# Designing a minibinder for the strand-rich surface of ComK

A surface built largely from β-strands poses an awkward chemical problem: a binder has to cover greasy side chains while satisfying the polar groups it strips of water. This site on the competence protein ComK from Robertmurraya mixed aromatic and aliphatic residues with lysines and carboxylates, all of which a 65-residue minibinder had to accommodate. The structures and the changes in binding described here were computed, and none was checked by experiment.

ComK target: MVLLECYIINSNTLYIYGVYDRNGKQCTIVKELEKTFFVDDSPLHILENSIKCIGYDLKGAMSSAKWILGGEIHMPPVMINPLQGICLFSDKSAKNDDTIWFNPVHIVRTLSYKKKTYIEFTNGTTFIIHCSILAFNTKLQNAMQLRNITTEMGKNPRSMLMILDPNKRKPGSNPKKRKK

Starting binder: MRYRFDDFDVKLPPGTDIIGTDPQDDFEIIQVYNEDTDDYTVYVIYEDGGELEIYEFYLSRRRRR

A model of the two together, with the target as the first chain:
């Protein structure tokens, strides 16, 4: 078995999570569409390194997500690579030992069974978590929304105006009709 | 409980439920839950030099032993 010493999150990444050996050393299991890797590094370090490779950091990514999505989101999704549209979300706070980070573009559907959430991916595999389906799907929806907004800003810079629109700052303003 | 990997039988603790398997070219990951201990364990299983290797990993660093 070969351990990778580093990993950069990419479009094939389905999910990542940390595991601990008997001595408390953390490694990461990375599931991609066709392969699984064991990485001799923590999930948070992999996230941070993946974000640093494109020129920013995890704290900035979290702050940006909250700002774009409206500021009230607990445990916001994270744009890992806006150029490739790679966005991850977690099932619980990043501070927990057992937090799992998911790539929403690979999730086909979720099912609730016996107080667990079953997650089905595009490659036909499943993953089971102890998270309510409502809580999980809310985070999934936030991640897809963040990804969609970020992708739209890249295609049409005027879409940023919805976030900075002065009408959102003045109650009672009439929406303007869109010109063709 | 026994789990079959290639020509080997892998002995797992009593009360073990296999909740996921992930076969790869040169190793296999087995996710298990034990109802008696209320614990999750990840086994990484591979063959090295004709010998079966089994590594245990835990989802929390405060593993009780």
């Amino acid at each position: 078995m070969v351990l990778l010493e580093c990993y950069i999150i990419n479009s094939n990444t389905l999910y990542i999570y940390g595991v601990y050996d008997r001595n408390g050393k953390q490694c990461t299991i990375v599931k991609e569409l066709e392969k699984t890797f064991f990485v001799d590094d923590s999930p948070l370090h992999i996230l941070e390194n993946s974000i640093k490779c494109i020129g920013y950091d995890l704290k900035g990514a979290m702050s940006s997500a909250k700002w774009i999505l409206g500021g009230e989101i607990h445990m916001p999704p994270v744009m890992i690579n806006p150029l490739q549209g790679i966005c991850l979300f977690s099932d619980k706070s990043a501070k927990n030992d057992d937090t799992i980070w998911f790539n929403p573009v690979h999730i086909v559907r979720t099912l609730s069974y016996k107080k667990k959430t079953y997650i089905e991916f595009t490659n036909g595999t499943t993953f089971i978590i102890h998270c309510s389906i409502l809580a999980f799907n809310t985070k999934l929806q936030n991640a897809m929304q963040l990804r969609n907004i970020t992708t739209e800003m890249g295609k049409n810079p005027r879409s940023m105006l919805m976030i900075l629109d002065p009408n959102k700052r003045k109650p009672g303003s009439n929406p303007k009709k869109r010109k063709k | 409980m026994r789990y079959r990997f290639d020509d080997f039988d892998v002995k797992l603790p009593p009360g073990t439920d296999i909740i996921g398997t992930d076969p790869q070219d040169d190793f296999e990951i087995i996710q298990v839950y034990n109802e008696d201990t209320d614990d999750y364990t990840v086994y990484v299983i591979y063959e090295d030099g004709g010998e079966l290797e089994i590594y245990e990993f835990y989802l929390s660093r405060r593993r009780r032993r």

In the starting model, binder I29, V42, V44 and F57 covered ComK V19, I29 and F38. Binder D22 and Q24 made polar contacts around target K31 and T36, while binder Y58 paired its backbone with that of target Y20. Every candidate was made by mutating the current lead, initially the starting binder.

## G20Y + Q31P

G20Y + Q31P was predicted to bind much more weakly. Binder Q31 had rested against ComK F127, while G20 had no lasting contact. The candidate could not be placed reliably, so its contacts were unknown. Proline removes a backbone NH and fits poorly within a strand, making damage to the binder's sheet a plausible cause, although the tyrosine may have contributed.

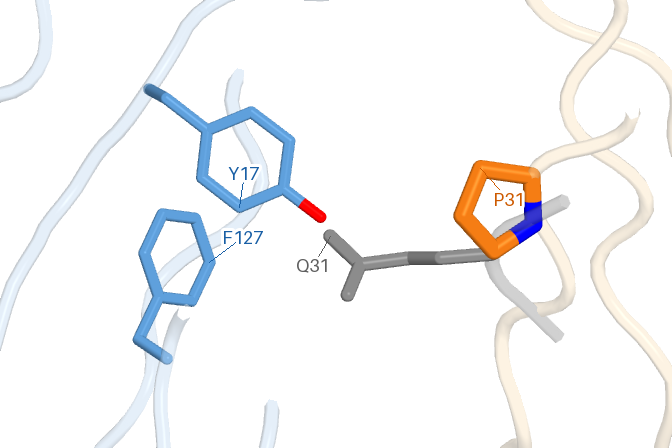
Q31P laid onto the earlier pose near ComK Y17 and F127, with the old side chain gray, the new one orange and target residues blue. Dashes in these pictures mark polar contacts in a single prediction; the text counts only contacts that most of the models share.

## D17E + S60G

Predicted affinity was essentially unchanged by D17E + S60G, and neither mutation was kept. The longer glutamate formed a salt bridge to ComK K116 that the aspartate had lacked. Binder position 60 only grazed target Y20 and D97 with either residue. The new ion pair may have done little more than repay the cost of shedding water.

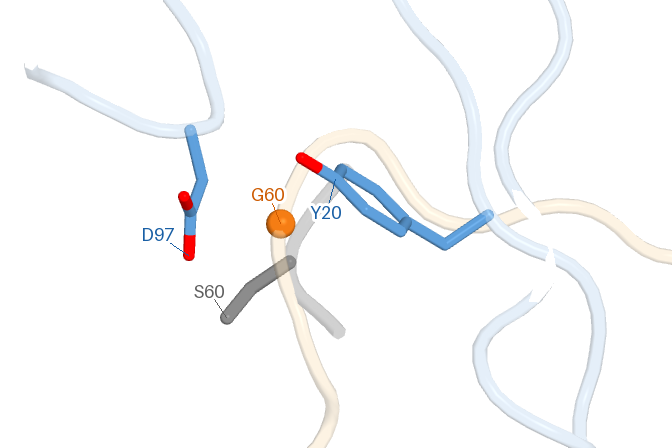
S60G beside ComK Y20 and D97.

## L59F + R65Y

L59F + R65Y was predicted to bind about as well as the current lead, which stayed in place. Phenylalanine leaned on ComK Y17 and D98 just as leucine had, so the ring apparently offered no advantage. Neither arginine nor tyrosine at the binder's C-terminus engaged the target consistently.

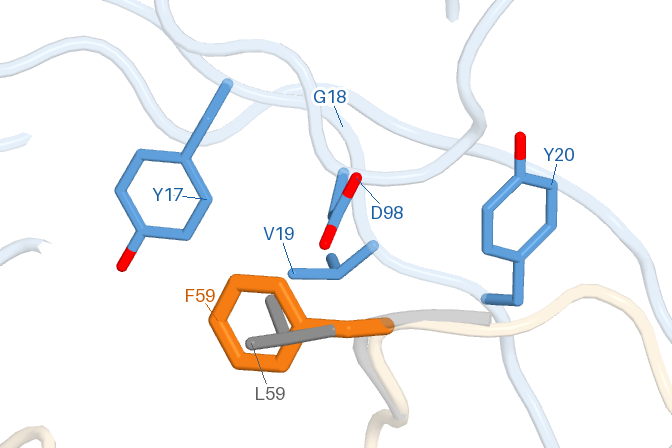
L59F with ComK Y17, V19, Y20 and D98.

## Q31A + V42P + V44T + E56I

With Q31A + V42P + V44T + E56I, predicted affinity decreased sharply. Binder Q31 had touched ComK F127, V42 had covered target V19, and V44 had met target M1 and F38; binder E56 was peripheral. No dependable pose emerged. A strand proline and a hydroxyl in a hydrophobic contact were both reasonable suspects, but their effects could not be separated.

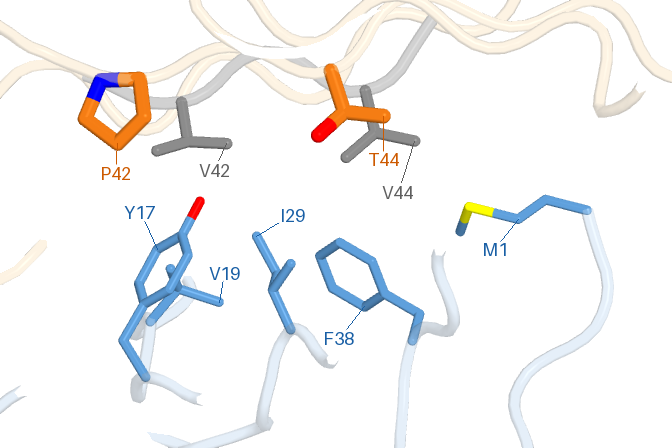
V42P + V44T laid onto the earlier pose near ComK M1, V19, I29 and F38.

## D22E + Q31R + V42I + Y58G

D22E + Q31R + V42I + Y58G was predicted to impair binding. In the current lead, D22 had bonded to ComK K31 and T36, and Y58 had lain against target D21 and R22. The other two mutations enlarged residues facing target F127 and V19. The new arrangement was uncertain, though glycine necessarily removed the ring and may have loosened the strand that paired with ComK.

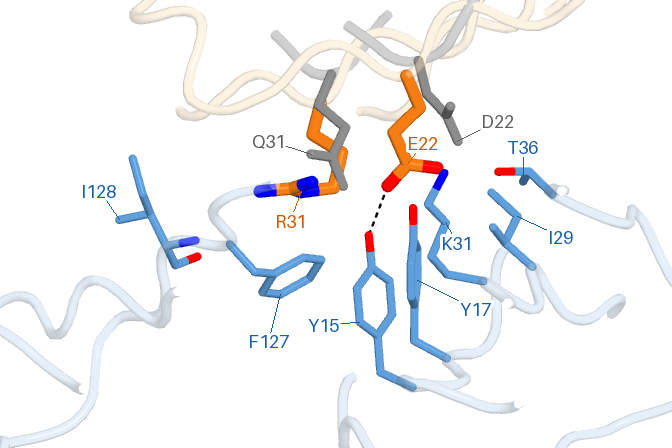
D22E + Q31R with ComK K31, T36 and F127.

## F27Y + I29M + S60T + R65D

The candidate carrying F27Y + I29M + S60T + R65D was predicted to bind more weakly. Binder F27 had contacted ComK M1, and binder I29 had fitted against the target's I29 and F38. Binder S60 and R65 had little or no contact. That made disturbed hydrophobic packing the likelier explanation, but the model was too uncertain to show it.

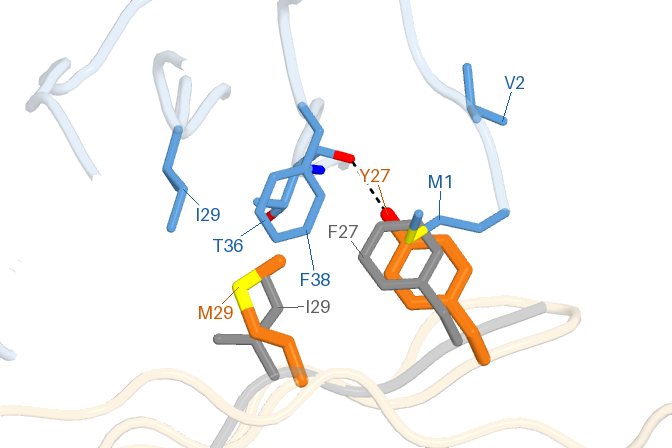
F27Y + I29M near ComK M1, I29 and F38.

## Q31V + R61Y

Q31V + R61Y was predicted to destabilize the complex. Binder R61 had lain along ComK Y20 and formed a salt bridge with target D97, which a neutral tyrosine could not reproduce. Valine also shortened the side chain facing target F127. Either change could have mattered, and there was no trustworthy pose to distinguish them.

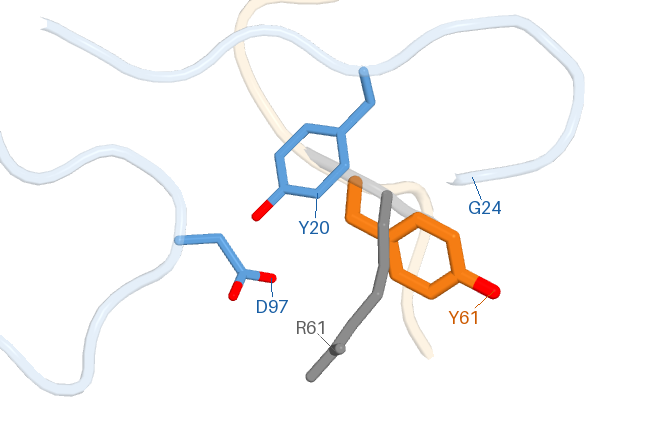
R61Y beside ComK Y20, G24 and D97.

## Q24W + V44M

A large decrease in predicted affinity followed Q24W + V44M. Binder Q24 had hydrogen-bonded to both the backbone and side chain of ComK T36, while V44 had sat against target M1 and F38. The candidate's placement was unresolved. Losing the amide and adding bulk at both sites may have spoiled the fit.

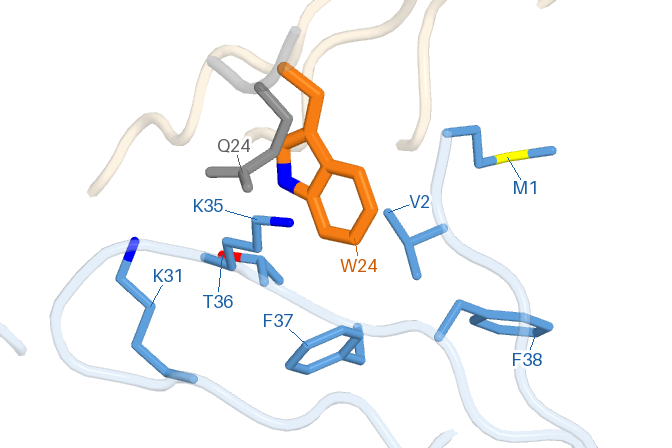
Q24W near ComK K31, K35, T36 and F38.

## D6R + Q31P

D6R + Q31P was predicted to impair binding severely. Binder D6 had occupied a loop with no persistent target contact, whereas Q31 had met ComK F127 from a strand. Again no reliable complex emerged. Seeing Q31P fare this way with a different partner strengthened the suspicion against proline, without isolating it.

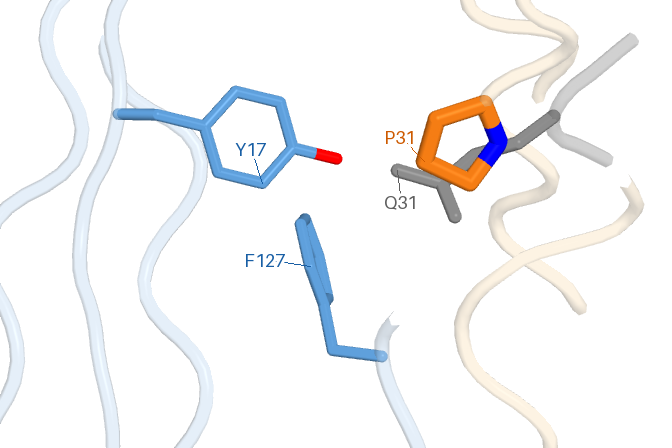
Q31P near ComK Y17 and F127.

## Q24L + D25E + Q31F + R65D

Predicted affinity decreased with Q24L + D25E + Q31F + R65D, so the starting binder remained the current lead. Leucine's side chain could not replace the hydrogen bonds from Q24 to ComK T36, and binder D25 and R65 had no regular contacts to lose. Whether the new phenylalanine reached target F127 was unknown, because the pose was unreliable.

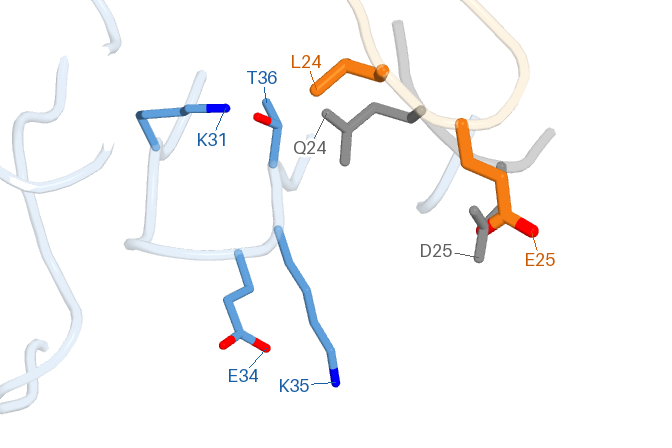
Q24L + D25E with ComK K31, E34, K35 and T36.

## Q24N

Q24N alone was predicted to bind more tightly and became the current lead. The shorter amide left ComK K35 and T36 and hydrogen-bonded to the backbone of target N123 as the binder shifted. Binder T21 gained backbone pairing and further hydrogen bonding with target T126, and binder I19 settled against target Y17.

In exchange, binder D22 lost its bond to target T36, and binder I29 left the target's I29 and F38. Removing one methylene thus appeared to favor a different seating of the whole binder.

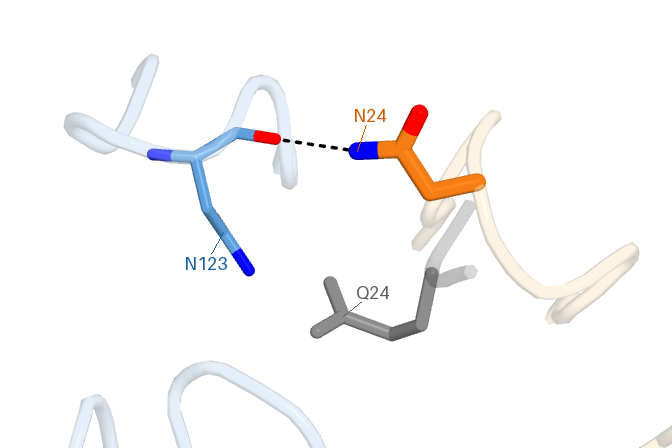
Q24N near ComK N123, with the old binder laid onto the new pose.

## G15N + D17E

G15N + D17E was predicted to improve binding, and both mutations were carried forward. In the shifted pose, binder D17 already had a salt bridge to ComK K116. Glutamate kept it, packed along that lysine and added a hydrogen bond to target H130. Binder F5 also reached target Y118, while N15 made no stable contact.

The contacts pointed toward D17E, although it was not isolated. Its earlier appearance in a neutral candidate suggested that its value depended on the pose or the accompanying mutation.

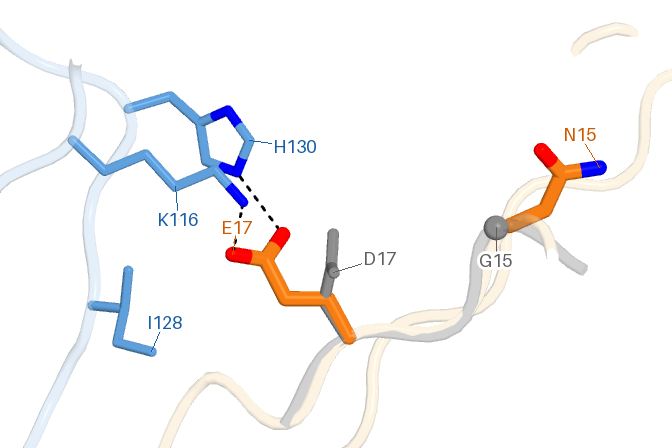
G15N + D17E with ComK K116, I128 and H130.

## I19Y

I19Y was predicted to destabilize the complex and was dropped. Tyrosine preserved the backbone hydrogen bond to ComK I128 but lost isoleucine's packing against target Y17. Binder F5, V44 and F57 also lost contact with target Y118, I29 and Y20, respectively, though binder Y46 gained a bond to the backbone of target T36. The large ring probably fitted poorly enough to disturb packing some distance away.

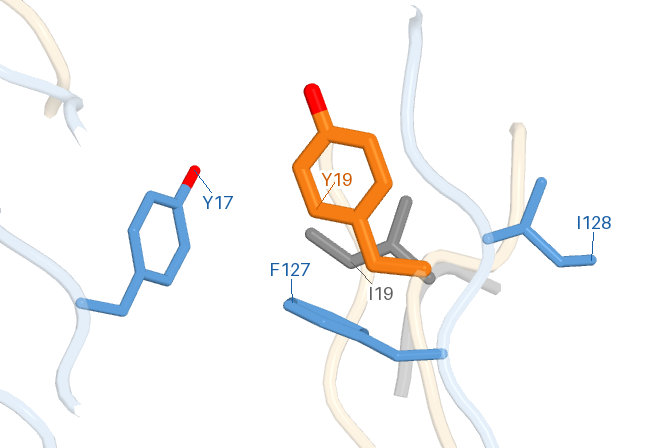
I19Y beside ComK Y17, F127 and I128.

## R2K + F5W + I19M + D48F

R2K + F5W + I19M + D48F was predicted to bind more weakly than the current lead. Methionine retained the backbone bond to ComK I128 but traded target Y17 for F127. Tryptophan lost the contacts F5 had made with target L111 and Y118, and binder E17 stopped packing against target K116. Binder positions 2 and 48 had little or no contact either way, so the lost packing seemed the better explanation.

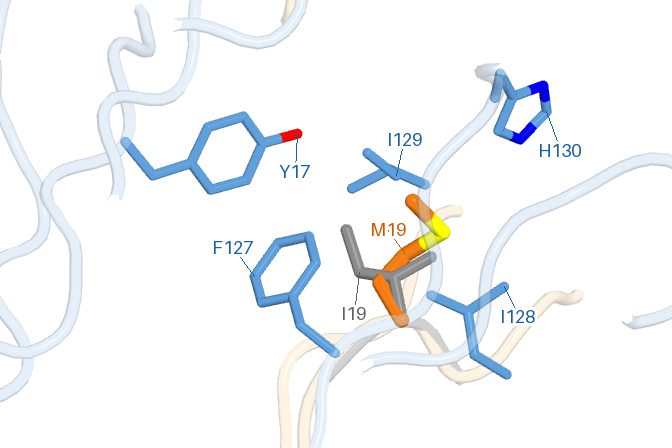
I19M among ComK Y17, F127, I128 and H130.

## F5Y + I19M + Y46H + Y58I

For F5Y + I19M + Y46H + Y58I, predicted affinity decreased greatly. Binder positions 5 and 19 behaved as in the preceding candidate. In addition, histidine lost the hydrogen bond from Y46 to the backbone of ComK M1. Binder I58 kept its backbone pairing with target Y20 but no longer covered target D21 and R22. These extra losses may have deepened the decline, despite some new packing by binder F57 and L59.

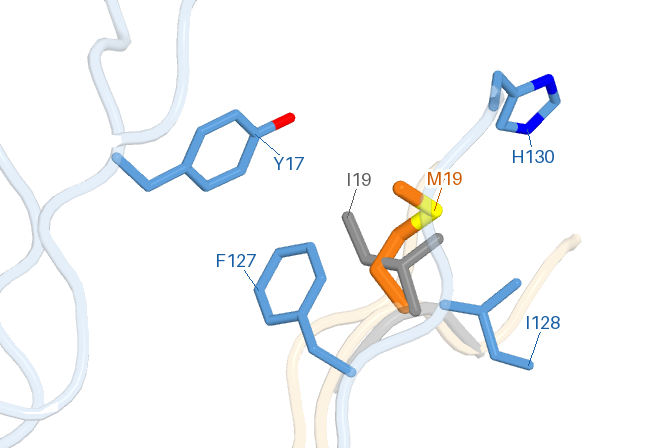
I19M with ComK Y17, F127 and I128.

## G20M + N24Q + F57M + S60G

G20M + N24Q + F57M + S60G was predicted to stabilize the complex and became the current lead. Binder M20 packed against ComK F127, which glycine had only brushed. The restored Q24 returned to target K35 and T36, bonding to the backbone of target E34 and T36. Binder M57 held target V19, Y20 and F38 but gave up target I29, and binder G60 stayed marginal.

The pose shifted again. Binder D22 regained its bond to target T36, binder E17 switched its hydrogen bond from target H130 to Y113, and binder F5 left target Y118. Filling the space beside target F127 plausibly helped, but no single mutation could be credited.

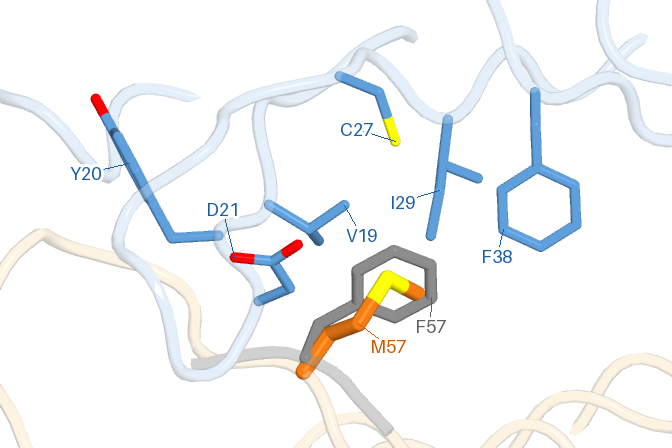
F57M among ComK V19, Y20, I29 and F38.

## I19L + Y40K

Predicted affinity increased with I19L + Y40K, and both were kept. Leucine preserved the backbone bond and packing with ComK I128 while exchanging target F127 for H130. Lysine replaced the tyrosine's hydrogen bond to that histidine with packing, and binder Y33 closed against it too. Fuller coverage of target H130 may have outweighed repulsion between binder K40 and nearby target K92.

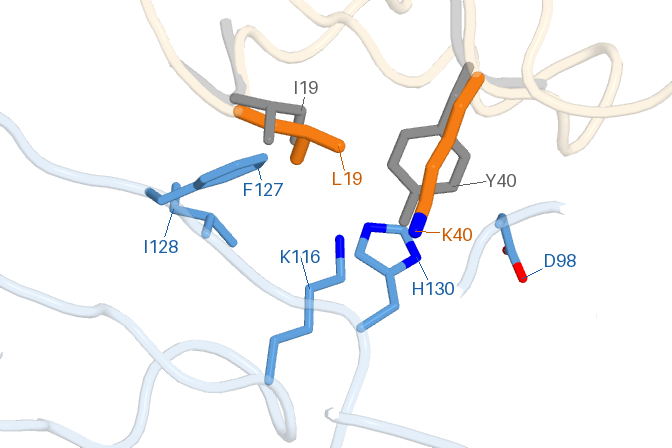
I19L + Y40K with ComK F127, I128 and H130.

## What the predictions favored at this site

The I19L + Y40K candidate was the best overall, with a confidently modelled interface and much tighter predicted binding than the start. Its net mutations were G15N + D17E + I19L + G20M + Y40K + F57M + S60G.

Final binder: MRYRFDDFDVKLPPNTEILMTDPQDDFEIIQVYNEDTDDKTVYVIYEDGGELEIYEMYLGRRRRR

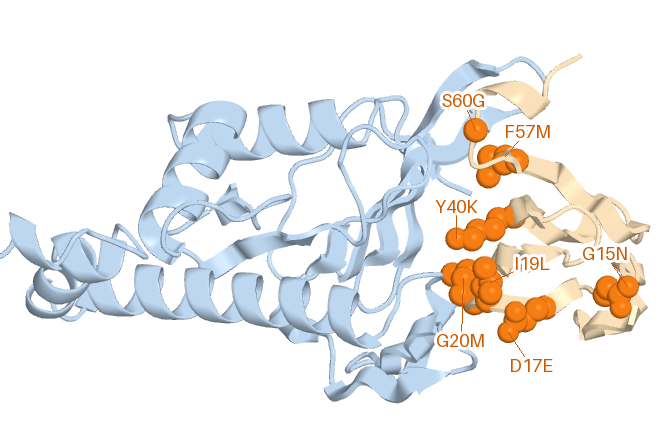
The final complex, with ComK pale blue, the binder pale orange and side chains that differ from the start as orange spheres.

The predictions favored backbone pairing from binder positions 19 and 58 to ComK I128 and Y20, supported by moderately sized hydrophobic side chains. Binder I29, V42, V44 and M57 covered the patch formed by target V19, I29 and F38. Binder M20 and Q31 met target F127, while binder L19, Y33 and K40 surrounded target H130. Position 19 fared best with a branched aliphatic residue, and tyrosine at 58 supplied packing that isoleucine did not.

Among polar contacts, the models favored acids at binder positions 17 and 22, facing ComK K116 and K31, and an amide at 24 able to reach target backbone, with its preferred length apparently depending on the pose.

The clearest thing to avoid was tyrosine at binder position 19, which was tested alone. Evidence from combined mutations also argued against strand prolines, hydrophobic residues at 24, and replacing binder Q31, Y58 or R61.